Biochemist: The target is a thioredoxin-like protein from the abalone Haliotis, possibly one domain of it. The site of interest surrounds its classic thioredoxin motif, a tryptophan followed by two closely spaced cysteines.

Target sequence: MRVLDTKAEFDQILAGSPGKLIVVDFYATWCGPCVKIAPILKSLSEKYFQVMFFKVDVDNNSETSKACCISCMPTFKFYKNGQEVDKLEGADEEALEDKIRSNMK

Starting minibinder, 76 residues: PNGFEIEFEYYPEKKVGNKLVQLLQIEYTLDGKTYWADLLTLYVDGYRYELEMFYDEKGYKAASRILFEAMKRILQ

Backbone model:
């Protein structure tokens, strides 16, 4: 699962995948809930292989996390055609899969 | 209660600016319910600090917000 290291990279992946759902996981390595849900997010990326999954480390890419107004972790942001279409705050496994399903059609 | 299990996961130290942070996550099950403890060791200006946060599945989101705000202040 690709980690986006810069704001430019983040902007590029949003512009580069028309029609596809993009899920971005904003995390920190010191965030227990973030590390706990990571294996589940990996499983979802394998199950929903038509959906694009990316990660942003809020400490390594603070420009992106500030631009996205991240206020808790993990935060999952859902994008289609360069626009945010949904958001999930917290590590709710069922809500994460539900939002992937509802937004991927 | 007949079900107590405990697991530990150490995560690598991370440098944030001139500070170091290390997470130890503890997962334990008591009476069929799962709980977590996030133990953070911080090295700031030659001092070692420990932060502990305990939560269950319902407290997860609130705990994340509290920790995020605290860590922003410490790591800035």
């Amino acid at each position: 699962m690709r980690v986006l290291d810069t704001k430019a990279e983040f902007d590029q992946i949003l512009a580069g995948s028309p029609g596809k759902l993009i899920v971005v996981d904003f995390y920190a390595t010191w965030c227990g809930p973030c590390v706990k849900i990571a294996p589940i997010l990996k499983s979802l990326s394998e199950k929903y292989f038509q959906v694009m999954f990316f990660k942003v480390d809020v400490d390594n890419n603070s420009e992106t996390s500030k631009a996205c107004c991240i206020s808790c972790m993990p935060t999952f942001k859902f994008y289609k055609n360069g626009q945010e279409v949904d958001k999930l705050e917290g590590a709710d496994e069922e809500a994460l899969e539900d939002k992937i399903r509802s937004n991927m059609k | 209660p007949n079900g107590f299990e405990i697991e530990f996961e150490y995560y690598p130290e991370k440098k944030v600016g001139n500070k170091l942070v290390q997470l130890l996550q503890i997962e334990y099950t008591l009476d069929g319910k799962t709980y977590w403890a996030d133990l953070l060791t911080l090295y700031v200006d030659g001092y070692r600090y420990e932060l502990e946060m305990f939560y269950d599945e319902k407290g997860y989101k609130a705990a994340s917000r509290i920790l995020f705000e605290a860590m922003k202040r410490i790591l800035q």

Structural biologist: That motif spans target W30 to C34. All the structures and binding outcomes we discuss are computed, not measured.

Biochemist: I need a binder at least as good as the starting design, our current lead. Does R to D at position 65 clear that bar?

Structural biologist: No, it is predicted to fall short. This reverses a charge on the binder's helix, but neither version docks reliably, so contacts cannot explain the loss.

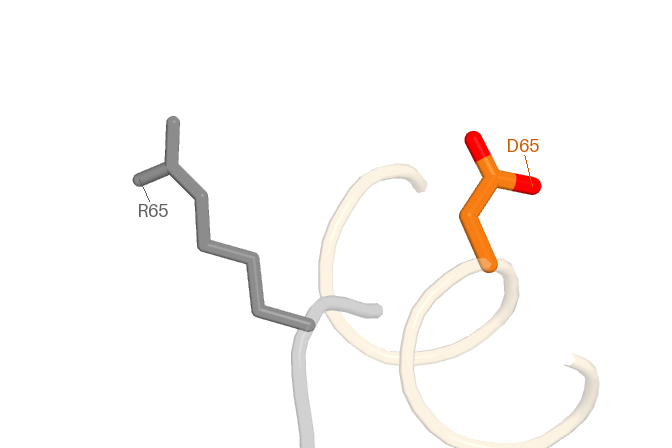
R to D at position 65, old binder overlaid on the new pose, old side chain gray and new orange, with no target residue (blue in close-ups) near enough to draw. Each close-up shows one of several predicted models, with close polar atoms joined by dashes; the text goes by what most predictions agree on, which may be fewer bonds.

Biochemist: Are L to A at position 23, M to F at 71 and L to I at 75 together a gain or a loss?

Structural biologist: Seemingly a loss, by prediction. They shrink a side chain on the second strand and reshape two hydrophobic ones on the helix. The docking remains uncertain.

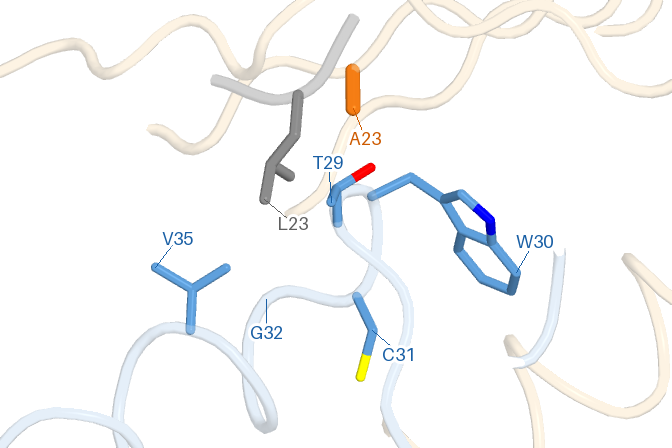
L to A at position 23, with target T29, W30, C31, G32 and V35.

Biochemist: Do K to R at position 14, Y to E at 55 and R to Y at 65 make a stronger binder?

Structural biologist: No, weaker in the model. The first strand keeps its positive charge, the fourth gains an acid and the helix gains a ring, without yielding a trustworthy pose.

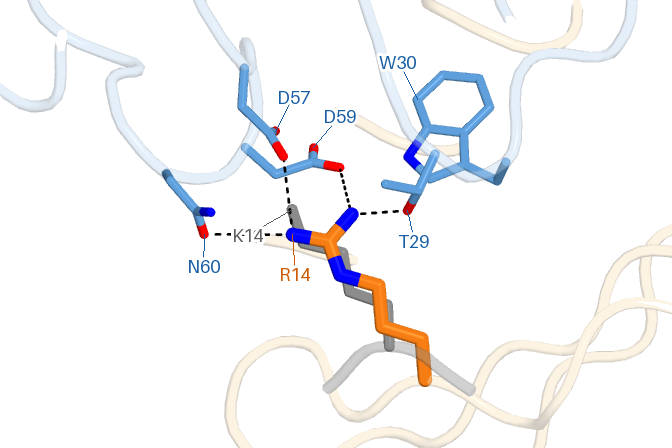
K to R at position 14, with target W30, D57, D59 and N60.

Biochemist: Choose a label for Y to V at position 11, W to L at 36 and Y to E at 55: beneficial, detrimental or neutral.

Structural biologist: Detrimental, as computed. Three strands each lose an aromatic ring, and I cannot tell which matters.

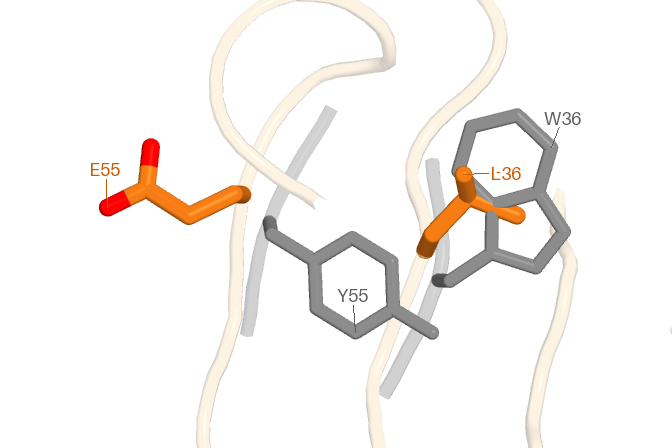
Y to E at position 55 and W to L at 36, old binder overlaid on the new pose, with no target residue nearby.

Biochemist: Is Y to H at position 60 predicted to be an improvement?

Structural biologist: No, a step backward. The helix gets a smaller, more polar ring. Tyrosine's larger surface may be useful, but there are no dependable contacts to confirm that.

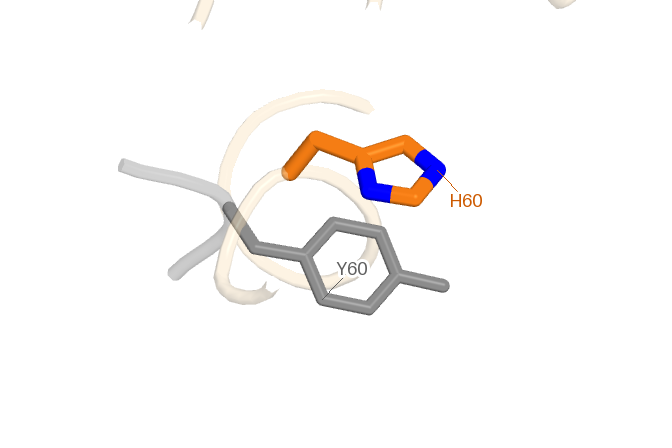
Y to H at position 60, old binder overlaid on the new pose, with no target residue in range.

Biochemist: Does W to E at position 36 outperform the current lead?

Structural biologist: No, they are expected to perform alike. An acid replaces a bulky ring on the third strand, the placement stays unresolved, and the mutation is not kept.

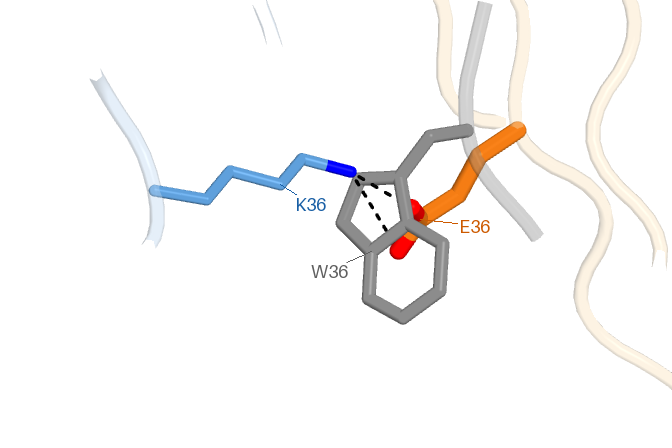
W to E at binder position 36, with target K36.

Biochemist: Do L to I at position 23, Q to S at 25 and E to N at 69 at least match the current lead?

Structural biologist: No, the prediction falls short. The second strand gets a differently branched side chain and a shorter polar one, while the helix loses a charge. No clear pose explains the result.

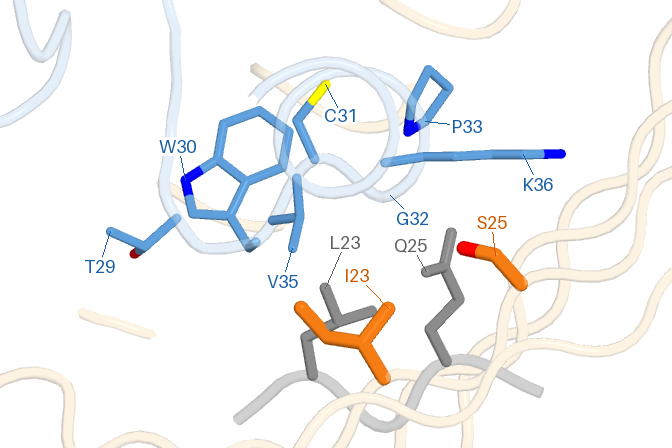
L to I at position 23 and Q to S at 25, with target W30, G32, P33 and K36.

Biochemist: Is L to E at position 75 a gain or a loss?

Structural biologist: A predicted loss. A charge replaces a hydrophobic side chain near the helix's end, though what it faces is uncertain.

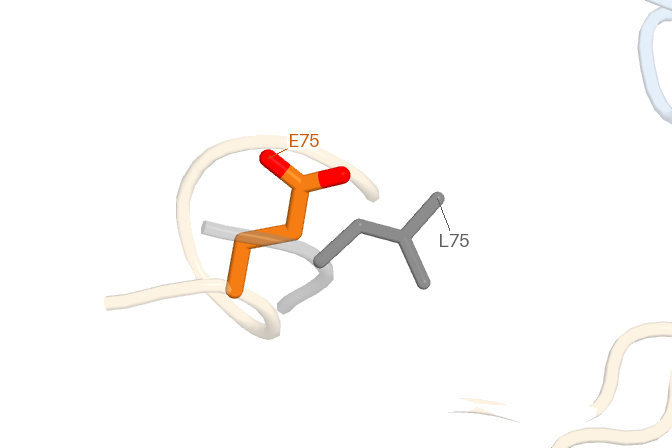
L to E at position 75, old binder overlaid on the new pose, with no target residue close by.

Biochemist: Is binding stronger with Y to H at position 55, K to E at 61 and L to R at 75?

Structural biologist: No, it is modelled as weaker. The fourth strand gets a smaller ring, and the helix has one charge reversed and another added. Again, the docking is too doubtful to interpret.

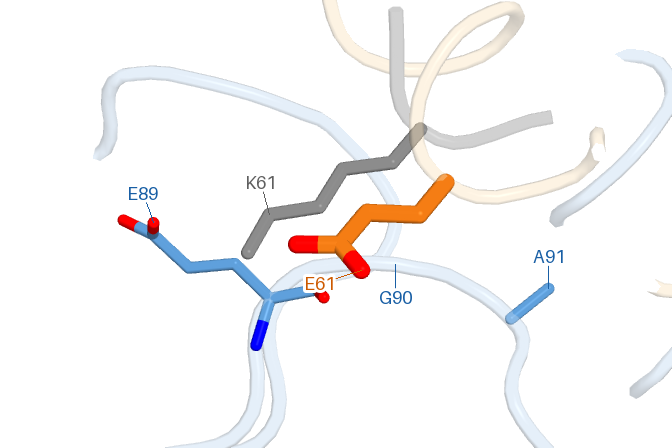
K to E at position 61, with target E89, G90 and A91.

Biochemist: How would you label V to K at position 16, Q to N at 25 and D to Y at 38?

Structural biologist: Detrimental, by prediction. These strand mutations add a positive charge, shorten an amide and swap an acid for a ring, without settling the pose. The starting design remains the current lead.

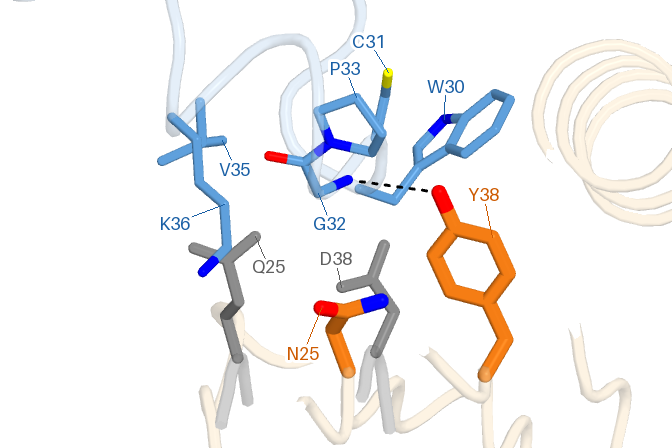
D to Y at position 38 and Q to N at 25, with target W30, G32, P33 and K36.

Biochemist: Is S to Y at position 64 an improvement?

Structural biologist: Yes, a predicted improvement, and it becomes the current lead. A credible pose appears, with this helix tyrosine lying against target C31 and P33 and hydrogen bonding to the backbone of G32. Its ring and longer reach plausibly help anchor the binder on the motif.

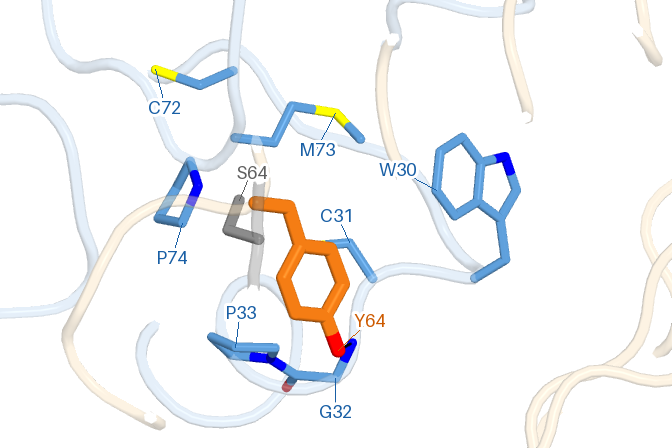
S to Y at position 64, with target C31, G32, P33 and M73.

Biochemist: Do P to I at position 12, Y back to S at 64 and L to I at 67 outperform that?

Structural biologist: Yes, by a large predicted margin, and all three carry forward. The pose shifts. On the first strand, I12 meets target W30, whereas proline had no lasting contact. Binder S64 sits against target C72 and hydrogen bonds to the backbone of M73, replacing the tyrosine's contacts. Helix position 67 stays on target W30.

Elsewhere, binder F8 gains target G32, V35 and K36. Binder Y11 leaves target V35, and binder K14 loses its salt bridge to target D57 and hydrogen bond to N60. Enclosing the tryptophan may outweigh those losses. Since the starting design also has S64, the advance over it comes from position 12, 67 or both.

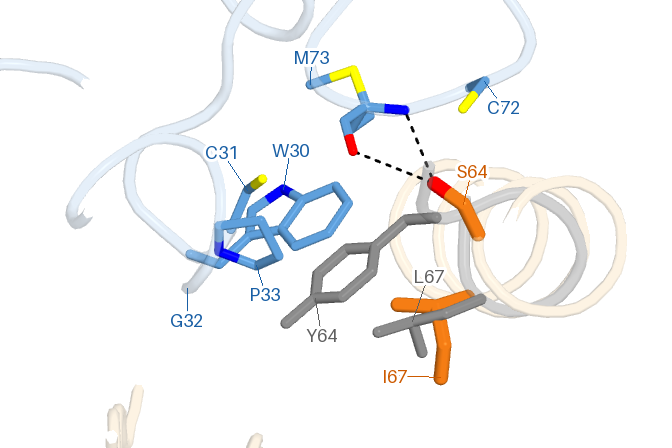
Y to S at position 64 and L to I at 67, with target W30, P33, C72 and M73.

Biochemist: Do I to F at position 12, L to F at 39 and F to L at 68 clear the new bar?

Structural biologist: Yes, they are predicted to surpass it, giving a new current lead. Binder F12 keeps target W30 and adds T29, perhaps through its broader surface. On the helix, L68 retains target W30, I70, S71 and M73 but gives up V58. Position 39, on the third strand, has no persistent target contact either way. This trial cannot apportion the credit.

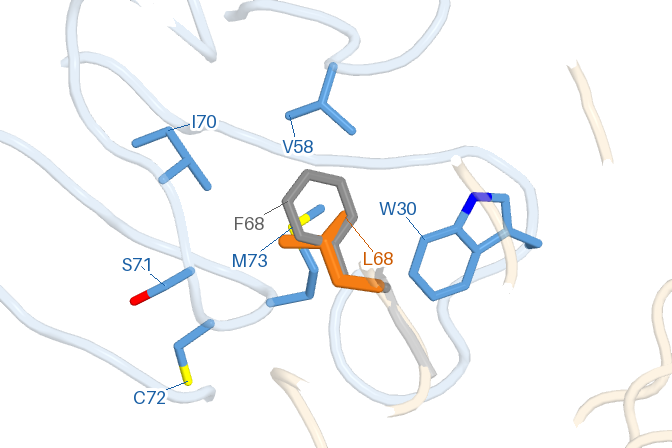
F to L at position 68, with target W30, V58, I70, S71 and M73.

Biochemist: Are R to D at position 65, L to A at 68 and L to P at 75 a gain or a loss?

Structural biologist: A large predicted loss, so none is kept. Binder A68 still reaches target W30 but loses I70, S71 and M73. Binder P75 loses leucine's faint contact with target W30 and D59. Where arginine only grazes target S71, D65 rests against it and their backbones hydrogen bond, while binder K61 gains target C72. Those additions evidently do not compensate. Alanine may leave a hydrophobic gap, and proline may disrupt the helix.

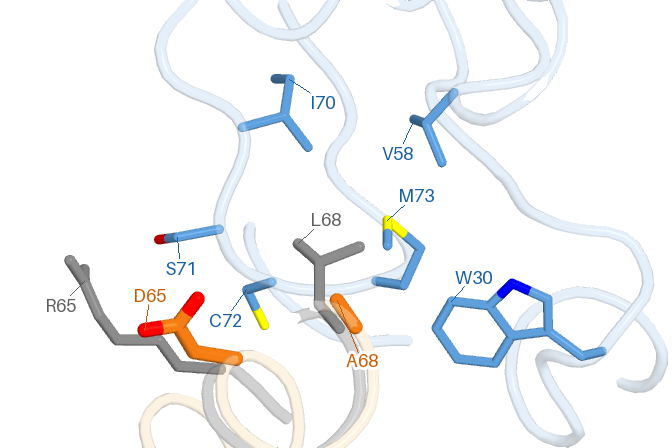
L to A at position 68 and R to D at 65, with target W30, I70, S71 and M73.

Biochemist: Do Y to H at position 10, R to K at 65 and L to I at 75 strengthen binding?

Structural biologist: No, it is computed as equivalent, and the current lead stays. On the first strand, H10 preserves the hydrogen bond to target T29's backbone and the contacts with W30, G32 and V35, but loses C31. Binder K65 meets target S71 more fully, I75 still just brushes target W30 and D59, and binder K61 stops nestling against target E89. Small gains and losses may cancel.

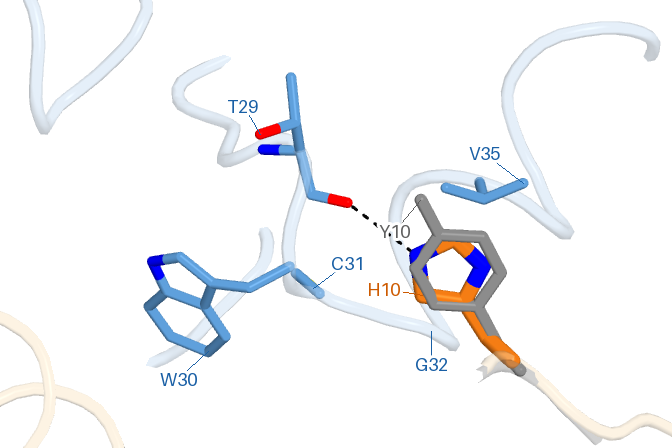
Y to H at position 10, with target T29, W30, C31, G32 and V35.

Biochemist: Is L to F at position 75 beneficial, detrimental or neutral?

Structural biologist: Neutral in the prediction, and not retained. The ring settles onto target W30 and D59, which leucine only skims. More contact brings no clear benefit, possibly because a nonpolar ring is a poor partner for aspartate.

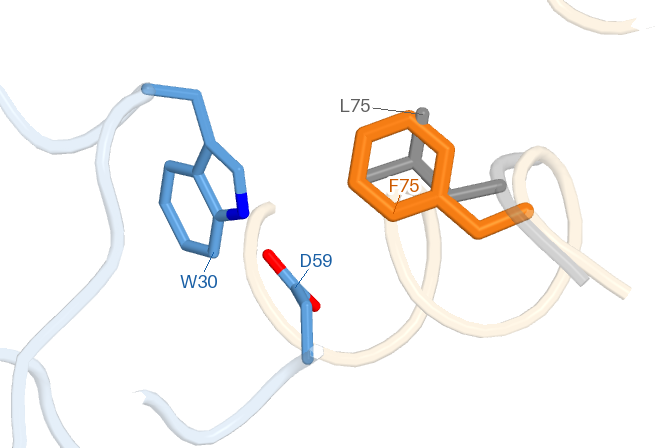
L to F at position 75, with target W30 and D59.

Biochemist: Which design is best overall?

Structural biologist: The one carrying P to F at position 12, L to F at 39, L to I at 67 and F to L at 68, with serine restored at 64. It has a confidently modelled interface and is predicted to bind far better than the start.

Its sequence: PNGFEIEFEYYFEKKVGNKLVQLLQIEYTLDGKTYWADFLTLYVDGYRYELEMFYDEKGYKAASRIILEAMKRILQ

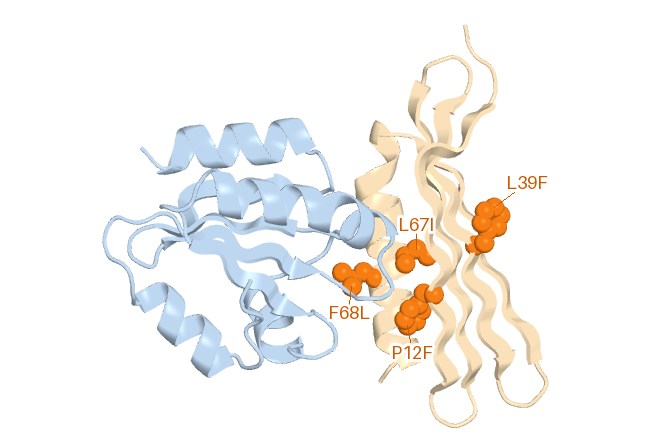
The whole final complex, target pale blue and binder pale orange, with side chains that differ from the start as orange spheres.

Biochemist: So what does this target want from a binder?

Structural biologist: The predictions favor a hydrophobic cradle for target W30, built from aromatic Y10 and F12 and aliphatic L23 on the binder's strands, plus I67, L68 and M71 on its helix. Leucine-sized bulk at 68 also reaches target I70 and M73. Binder F8 covers target G32, V35 and K36, and binder Y60 covers target P33, C72 and G90.

Around that core, they favor hydrogen bonds to the target's backbone: binder Y10 to T29, Q25 to G32, and both Y60 and the small S64 to M73. Binder E27 and K61 form salt bridges with target K36 and E89, respectively. Most of these roles are read from the modelled structure rather than isolated by a mutation.

The predictions give no reason to enlarge position 75, and they argue strongly against combining an acid at 65, alanine at 68 and proline at 75 in the binding helix.